Mutations tested in a nanobody against a PH domain-containing protein from Rhodobacterales

Target, PH domain-containing protein: MEKFNFIVDVMNNGPIERMESFVHEEFLFFKEYGMQDRGEWLSEIRELVEGDWQFKEPNLVAENEDVLVFNHIVLDDGQKFRVTAVNFSKDGQTWRLSTHRTLIKD
Starting nanobody (VHH): QVQLVQSGGGLVQAGGSLRLSCAASVRSFSIYELGWYRQAPGKQRELVADIDSDGDTNYADSGKGRFTISRDNAKNTVYLQMNRLKPEDTAVYYCHAQLFAGDGYRAWGQGTQVTVSS

The predicted pose of the binder on its target:
């Protein structure tokens, strides 16, 4: 609950500097086709936060001290997706993140 | 908001060359993944080439060996050099930019016609 609310608030409202102390120095972000380290990921997240990013329909699935799972809606090229984010913690910080998308048929 | 403005298309004879340009109005161009797509009448839009933030490139088979994607981060511009053009390359070409981390956070250029006469 608390990590979920914090991430949604920072991504929607900033400032991105709130995120930096929350992200582990060994952080890695994975998608099916690639990965980013902490520096690469934070640089892109800054662009989103300082731009017009807003989570659409963020929904908490599970949260404890070790893991956070939530999903949200993405509209992409005329199609609707549910994107699921899976976060793992280390030393109280976000340590691993992966995201996965599923097409939502009307 | 990412805006992409294209230039450099037109009519060329088979065997000729064209260079397409796409300028981006973004704060941090170097972090974007960039690409070129094309769409011929009655066909689906297809990837031609892409280049990631590290400069690693990928090419569709149809243009491999003839087409070269490059980026100039100082000018916020991505290029597609097209050599030995064939009539089959006739299409509207679109540049594309996206962030790896931002699912669905991407933009398309306005499109430029490339016509290769035999």
């Amino acid at each position: 609950m608390e990590k979920f609310n914090f991430i949604v608030d920072v991504m929607n409202n900033g400032p991105i500097e709130r995120m930096e102390s929350f992200v582990h120095e060994e952080f890695l972000f994975f998608k099916e086709y690639g990965m980013q380290d902490r520096g690469e990921w934070l640089s892109e997240i800054r662009e989103l936060v300082e731009g017009d990013w807003q989570f659409k329909e963020p929904n908490l699935v599970a949260e404890n001290e070790d893991v956070l799972v939530f999903n949200h809606i993405v509209l992409d090229d005329g199609q609707k997706f549910r994107v699921t984010a899976v976060n793992f913690s280390k030393d109280g910080q976000t340590w691993r993140l992966s995201t996965h998308r599923t097409l939502i048929k009307d | 908001q990412v805006q992409l403005v294209q230039s450099g298309g037109g009519l060329v004879q088979a065997g000729g060359s064209l260079r397409l340009s796409c300028a981006a109005s973004v704060r941090s161009f170097s972090i974007y993944e960039l690409g070129w797509y094309r769409q011929a009448p009655g066909k689906q839009r297809e990837l031609v080439a892409d280049i990631d933030s590290d400069g690693d490139t990928n090419y569709a088979d149809s243009g491999k060996g003839r087409f070269t994607i490059s980026r100039d981060n100082a000018k916020n511009t991505v290029y597609l050099q097209m050599n030995r053009l064939k009539p089959e390359d006739t299409a509207v070409y679109y540049c594309h930019a996206q962030l790896f981390a931002g699912d669905g956070y991407r933009a398309w250029g306005q499109g430029t016609q490339v016509t290769v006469s035999s």

Residues of both chains are numbered sequentially along the sequences shown, not by an antibody numbering scheme. None of the binders described here was made or assayed: the structures are models, and every binding effect is a prediction.

In the starting model, the nanobody sat across a target helix rich in acidic residues and the neighboring strands and loops. From CDR1, binder R27 formed salt bridges with target E47 and E50, I31 packed against S43, E44 and E47, and Y32 packed on E47 and hydrogen-bonded to it. In CDR2, D54 lay close to E40, a residue of like charge, while S53 had no steady contact. CDR3 supplied the rest. L99 packed on E44 and E47, F100 covered F29, K31, G34, M35 and Q36, and the backbones of F100 and A101 hydrogen-bonded to the target. D103 paired with R101 but lay near D76, Y105 met L48 and D52, and R106 formed salt bridges with D76 and D77. This design was the first current lead.

Candidate 1 carried Y32K/R106Y, and its predicted binding was far weaker than that of the starting design. Y32 had contacted E47, and R106 had paired with D76 and D77. The model gave no dependable placement for the mutated binder, so its new contacts could not be read. Tyrosine at 106 has no positive charge to offer the two aspartates, which may have contributed. The starting design remained the lead.

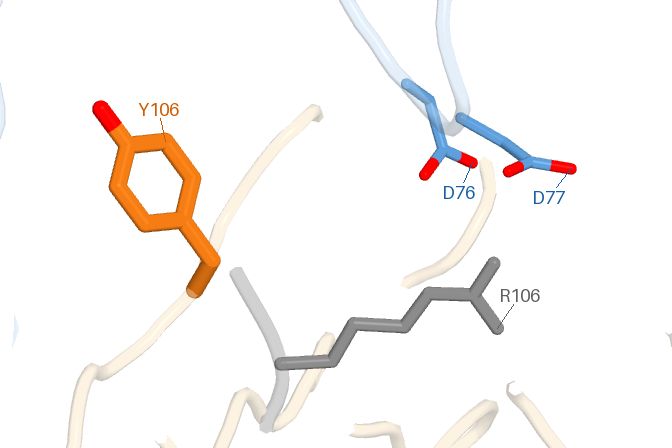
Close-up of R106Y, with the old side chain in gray, the new one in orange and target residues D76 and D77 in blue. In every panel, a dashed line is a polar contact in that particular model; only those that persist from model to model count as bonds in the text.

Candidate 2 combined Y32N with D103F and was predicted to be strongly deleterious relative to the same lead. The first mutation replaced the tyrosine at E47; the second replaced an aspartate that paired with R101 and packed on V83, though close to the like-charged D76. Again no reliable placement emerged. Phenylalanine cannot form a salt bridge with R101, a possible factor, but the two mutations were not separated.

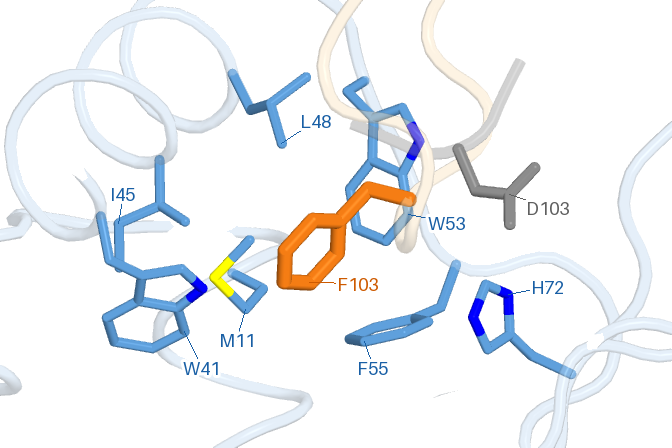
Close-up of D103F, with target residues M11, W41, I45, L48, W53, F55 and H72.

Candidate 3 tested Y32K alone. Predicted binding fell far below that of the current lead, so this mutation was damaging without any partner. The binder's placement was once more unreliable. A lysine's charge should suit E47, so the loss of the aromatic ring is the likelier problem. Y32 was retained.

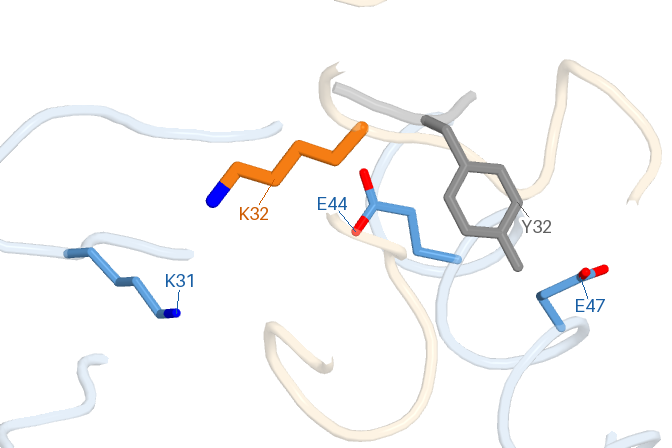
Close-up of Y32K, laid onto the earlier design's pose, with target residues K31, E44 and E47.

Candidate 4 introduced F100K/G102T, for which weaker binding than the lead's was predicted. K100 kept the backbone hydrogen bonds to K31 and E44, but its side chain packed only on Q36, giving up F29, K31, G34 and M35. T102 gained packing on L48, where G102 had made only slight contact, and R27 gained a hydrogen bond to the backbone of E50. A second positive charge near K31 was probably unhelpful. The lead was unchanged.

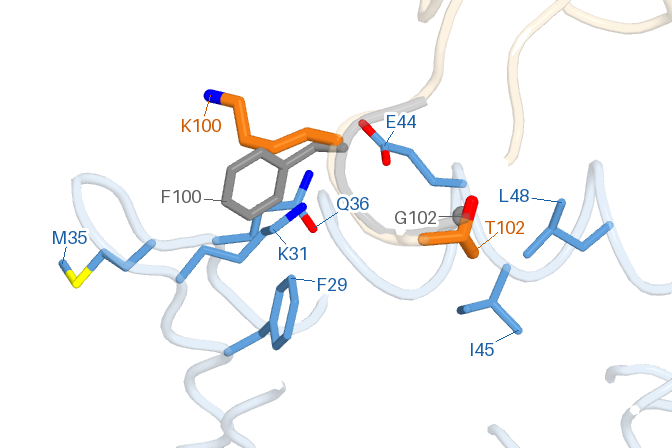
Close-up of F100K and G102T, with target residues F29, K31, M35, Q36, E44, I45 and L48.

Candidate 5 paired S53R in CDR2 with D103E in CDR3, and its predicted binding was stronger than the starting design's. R53 packed on E40, hydrogen-bonded to that residue's backbone and to S43, and formed a salt bridge with E44. E103 formed salt bridges with K31 and R101, packed on V74 and V83, and hydrogen-bonded to T99. Both changes plausibly improved charge matching, although their separate shares are unknown. S53R/D103E was carried forward as the current lead.

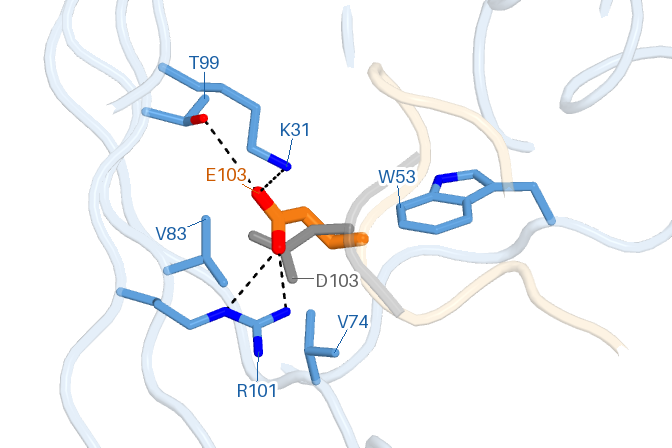
Close-up of D103E, with target residues K31, W53, V74, V83, T99 and R101.

Candidate 6 added L99I/Y105M to the new lead; the pair was predicted to be strongly deleterious. L99 had packed on E44, E47 and L48, and Y105 on L48. With no trustworthy placement for the mutant, the contacts could not show which substitution did the harm. Neither was kept.

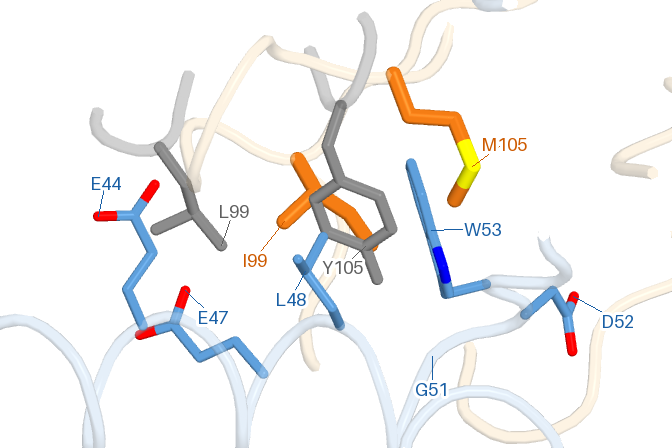
Close-up of Y105M and L99I, with target residues E44, E47, L48, G51, D52 and W53.

Candidate 7 changed three CDR3 residues, L99F/F100L/E103D, and much weaker binding than the lead's was predicted. The mutations altered the leucine beside the helix, the aromatic over F29 and its neighbors, and the glutamate paired with K31 and R101. No dependable placement resulted. Aspartate is shorter than glutamate and may reach those basic residues less well, but the triple change hides individual effects. The lead stood.

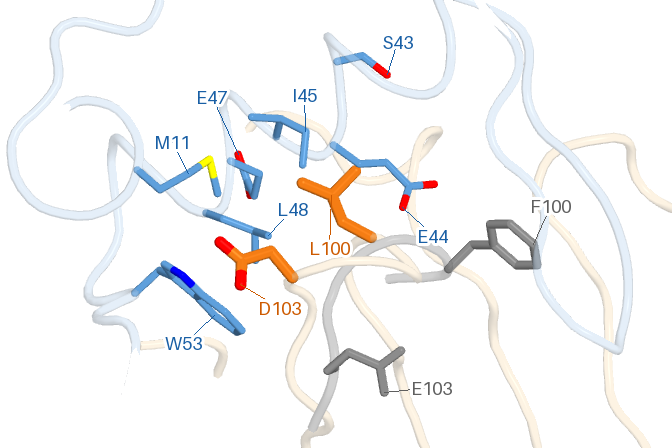
Close-up of F100L and E103D, laid onto the earlier design's pose, with target residues M11, S43, E44, I45, E47, L48 and W53.

Candidate 8 made one conservative change, I31L, yet predicted binding was far weaker than the lead's. I31 had packed on S43, E44 and E47; L31 kept only S43. Binder R53 also lost its hydrogen bond to S43, and E103 its bond to T99. New contacts appeared from S28 to E47, Y105 to W53 and R106 to D76. The two side chains are equal in size, so their different shapes may matter, but the contacts do not fully explain so large a drop. I31 was retained.

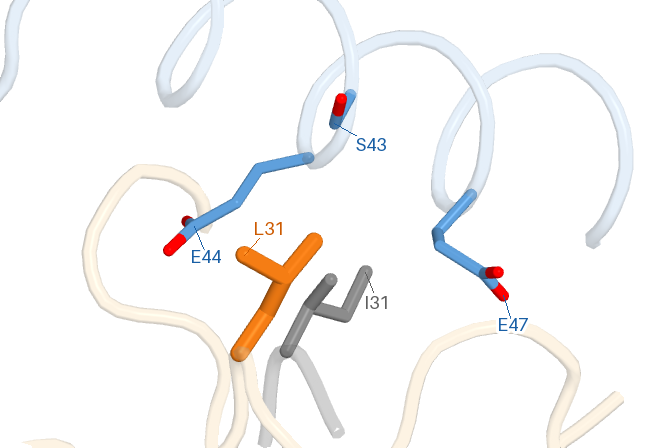
Close-up of I31L, with target residues S43, E44 and E47.

Candidate 9 carried F100H/A101M and was predicted to bind more weakly than the current lead. H100 kept its backbone hydrogen bonds to K31 and E44 and packed on G34 and Q36, but lost F29, K31 and M35. M101 still packed on F29 and E44 and added I45 and L48, along with a backbone hydrogen bond to K31. E103 no longer bonded to T99. The more polar histidine probably suited F29 and M35 less well; the extra methionine contacts did not make up the difference.

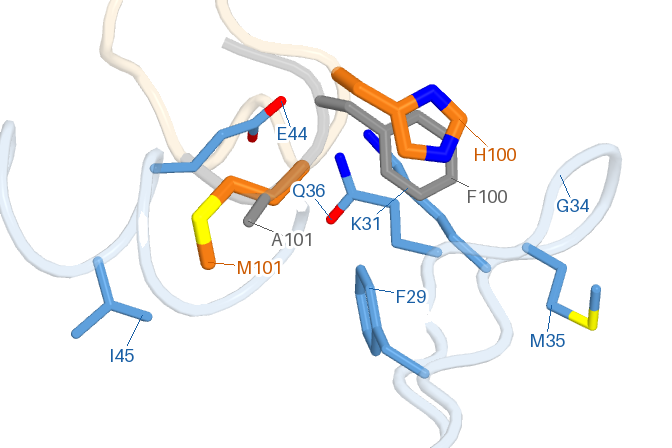
Close-up of F100H and A101M, with target residues F29, K31, G34, M35, Q36, E44 and I45.

Candidate 10 tested F100W alone, a change predicted to be neutral. W100 reproduced every contact of F100: packing on F29, K31, G34, M35 and Q36, and backbone hydrogen bonds to K31 and E44. S28 gained a hydrogen bond to E47, without a clear predicted benefit. One large aromatic apparently served as well as the other. The lead kept F100.

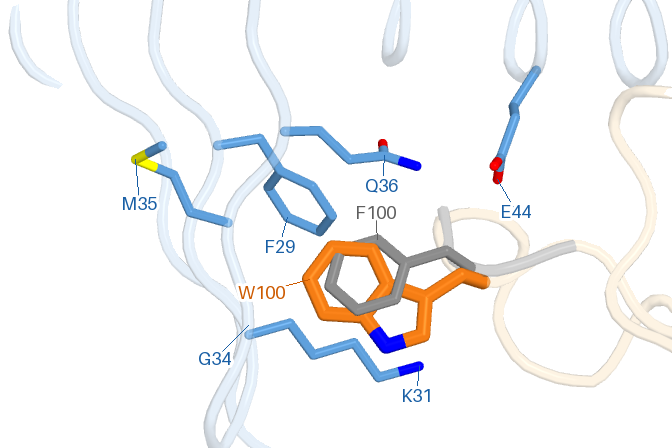
Close-up of F100W, with target residues F29, K31, G34, M35, Q36 and E44.

Candidate 11 isolated L99F. Predicted binding was far weaker than the current lead's, showing that this mutation was harmful by itself. L99 had packed on E44, E47 and L48, whereas the mutant had no reliable placement. Phenylalanine's greater bulk may not fit beside the helix. L99 stayed.

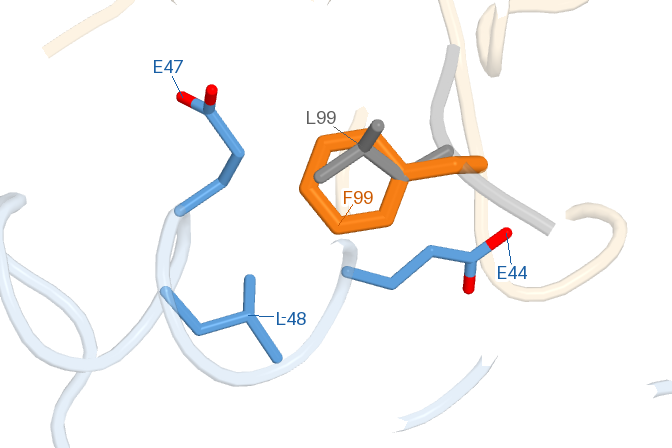
Close-up of L99F, with target residues E44, E47 and L48.

Candidate 12 combined R53K/F100D/G104F, and the set was predicted to be strongly deleterious. K53 kept a salt bridge, now with E40, but lost the hydrogen bonds to S43 and the E40 backbone and the pairing with E44. D100 paired with K31 while lying near like-charged E44, and F104 packed on V74, D76 and R101. S28 gained hydrogen bonds to E47, but I31, L99 and A101 each lost packing. The crowding of D100 and E44 may have contributed; no single mutation can be blamed.

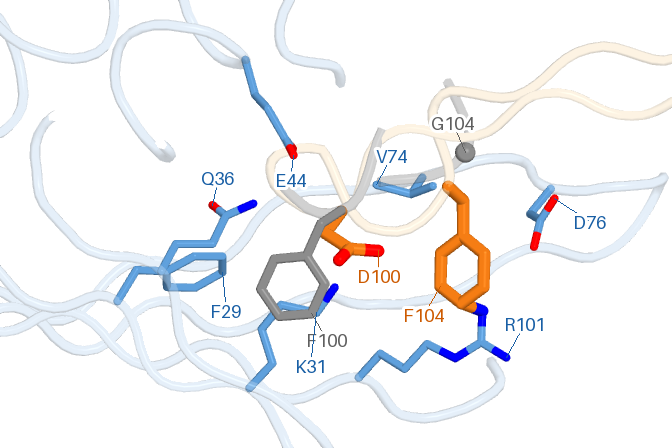
Close-up of F100D and G104F, with target residues F29, K31, Q36, E44, V74, D76 and R101.

Candidate 13 changed D54 to tyrosine, D54Y, and stronger binding than the current lead's was predicted. D54 had placed a negative charge close to E40. Y54 instead packed on E40 and hydrogen-bonded to it, so relief of charge repulsion plausibly added to the new contacts. As a single mutation, D54Y accounted for the whole predicted gain. It joined S53R/D103E in the lead.

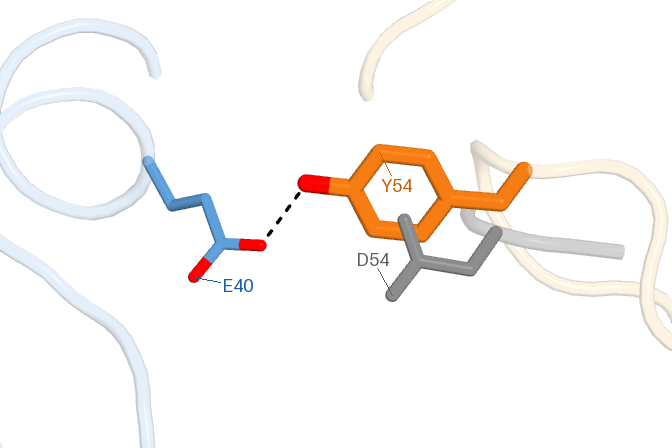
Close-up of D54Y, with target residue E40.

Candidate 14 added R27Y/G102R, and its predicted binding was far weaker than the updated lead's. Y27 packed on R46, E47 and E50 and made a backbone hydrogen bond to E47, but gave up R27's salt bridge with E50. R102 packed on L48 and W53, S28 gained a backbone hydrogen bond to E47, and E103 lost its bond to T99. Removing a positive charge beside E50 probably hurt, though the several new contacts leave the size of the drop unexplained.

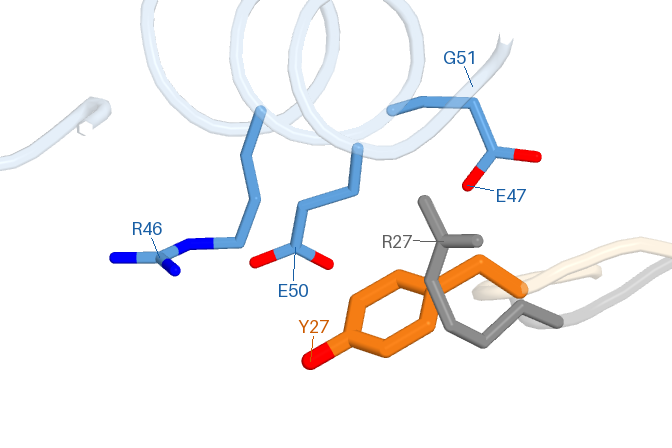
Close-up of R27Y, with target residues R46, E47, E50 and G51.

Candidate 15 carried L99V/F100M/R106K and was predicted to be deleterious. V99 made only marginal contact with E44 and L48. M100 moved its packing to W41, E44, I45 and L48 and kept a backbone hydrogen bond only to E44. K106 preserved both salt bridges, with D76 and D77, and packed on D76. Elsewhere, R53 lost its packing on E40 and A101 its backbone bond to E44, despite new contacts from A101, E103 and Y105. Valine's smaller side chain is one likely weakness. The lead did not change.

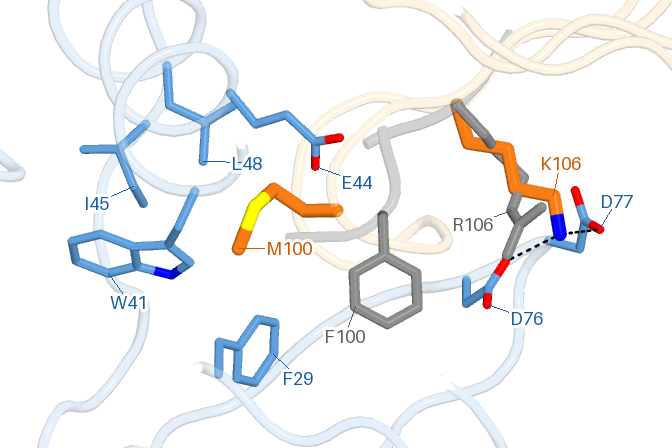
Close-up of F100M and R106K, with target residues F29, W41, E44, I45, L48, D76 and D77.

Candidate 16 tested R106I alone, and weaker binding than the lead's was predicted. I106 packed on D76 but could not replace the salt bridges with D76 and D77. Framework residue R45 formed a new one with D77, while I31, R53 and E103 each lost some packing. The lost charge pairing is a reasonable explanation in this context. R106 was kept.

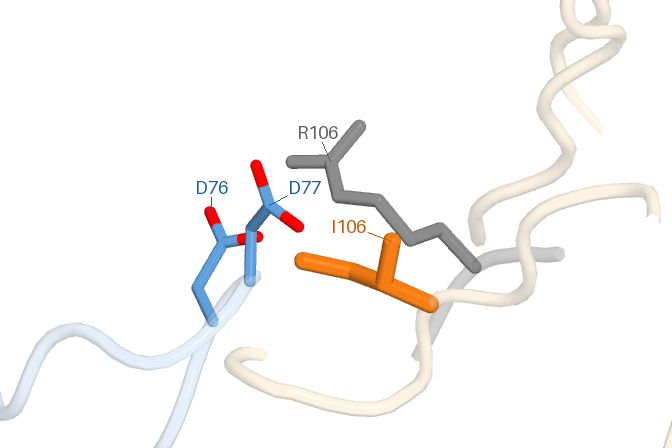
Close-up of R106I, with target residues D76 and D77.

Candidate 17 combined R53K/L99F/E103D and was predicted to bind far more weakly than the current lead. K53 bonded to the backbone of M35 and paired with E40, but lost S43 and E44. F99 packed on the same three residues as L99. D103 kept packing on V83 and a backbone hydrogen bond to R101, losing both salt bridges. Y32 also lost its contacts with E47, and R27 moved near like-charged R46. The shorter acid at 103 may have weakened charge pairing, but the effects remain entangled.

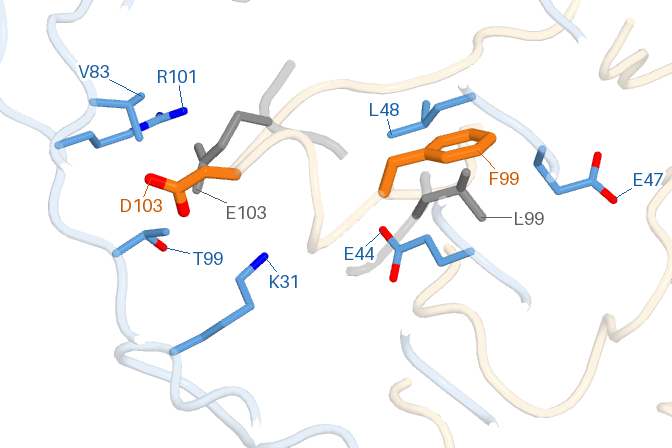
Close-up of E103D and L99F, with target residues K31, E44, E47, L48, V83, T99 and R101.

Candidate 18 carried Y54V/F100P/E103Y, and much weaker binding was predicted. V54 had no steady contact, and P100 packed only on K31. Y103 gained broad packing on M11, I45, W53, F55, A85 and T99, but the salt bridges with K31 and R101 were gone. Framework W108 also lost a hydrogen bond to D77. The new aromatic contacts evidently did not offset the combined losses. All three lead residues were retained.

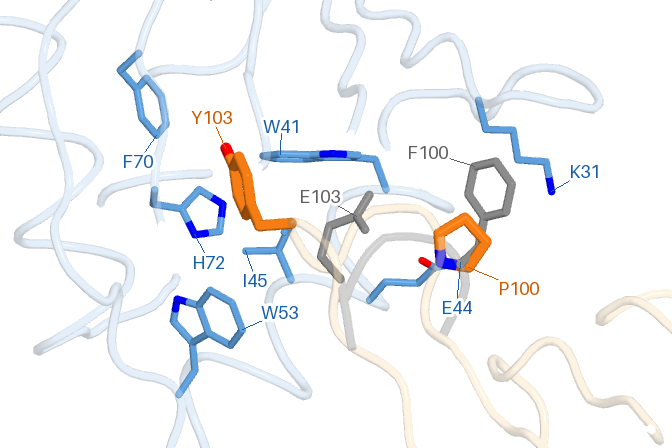
Close-up of E103Y and F100P, with target residues K31, W41, E44, I45, W53, F70 and H72.

Candidate 19 combined F100E/G102Y/R106I, and its predicted binding was stronger than the current lead's. E100 formed a salt bridge with K31 and kept the backbone bond to E44. Y102 packed on M11, W41, I45, W53, F55 and F70, with a backbone hydrogen bond to H72. I106 kept only packing on D76, but R45 paired with D77 and E33 with K31. A101 shifted its packing to W41, and E103 lost its pairing with K31. The aromatic Y102 among nonpolar residues is a plausible source of the gain, though the three mutations were not separated. All three entered the lead.

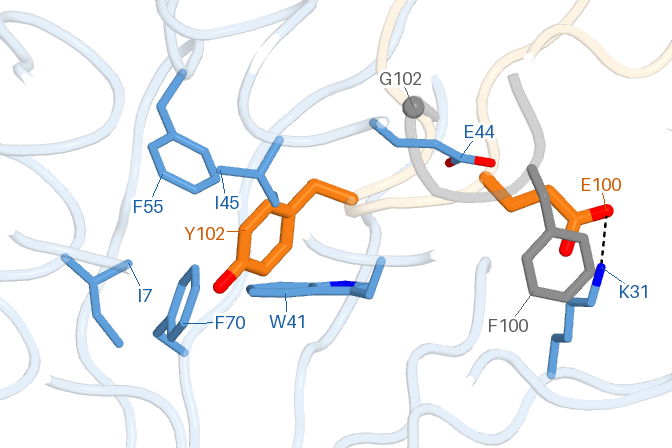
Close-up of F100E and G102Y, with target residues I7, K31, W41, E44, I45, F55 and F70.

This was the best design overall, carrying S53R/D54Y/F100E/G102Y/D103E/R106I, with a large predicted improvement over the start.

Best design: QVQLVQSGGGLVQAGGSLRLSCAASVRSFSIYELGWYRQAPGKQRELVADIDRYGDTNYADSGKGRFTISRDNAKNTVYLQMNRLKPEDTAVYYCHAQLEAYEGYIAWGQGTQVTVSS

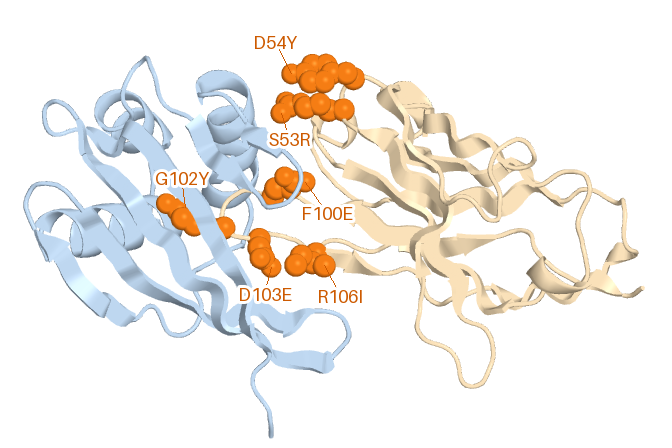
The whole final complex, with the target in pale blue, the binder in pale orange and the side chains that differ from the start as orange spheres.

For this target, the predictions favor a binder that meets the acidic helix with a precise mix of charge, packing and hydrogen bonding. Y32 and I31 should be kept: Y32K and I31L were each strongly deleterious alone. L99 also appears exacting, since L99F failed alone and no combination replacing it succeeded. At position 54, tyrosine is favored over an acid facing E40. Arginine at 53 suits the acidic surroundings; lysine appeared only in failing combinations. R27 is worth retaining near E47 and E50, though its replacement was tested only alongside G102R.

Toward the strands, glutamate at 103 is favored for pairing with R101, and aspartate, phenylalanine and tyrosine there all came in losing sets. Position 100 is more permissive: phenylalanine and tryptophan were equivalent, and glutamate was accepted beside K31 in a winning set, whereas lysine and aspartate occurred in losing ones. A tyrosine at 102 offers the nonpolar patch around W41, I45, W53, F55 and F70 a large aromatic partner, but its benefit was never isolated. Position 106 depends on context, as R106I was harmful alone yet present in the best design. The main things to avoid are negative charge near E40, changes to L99, and contacts gained at the expense of Y32 or the charge pairs.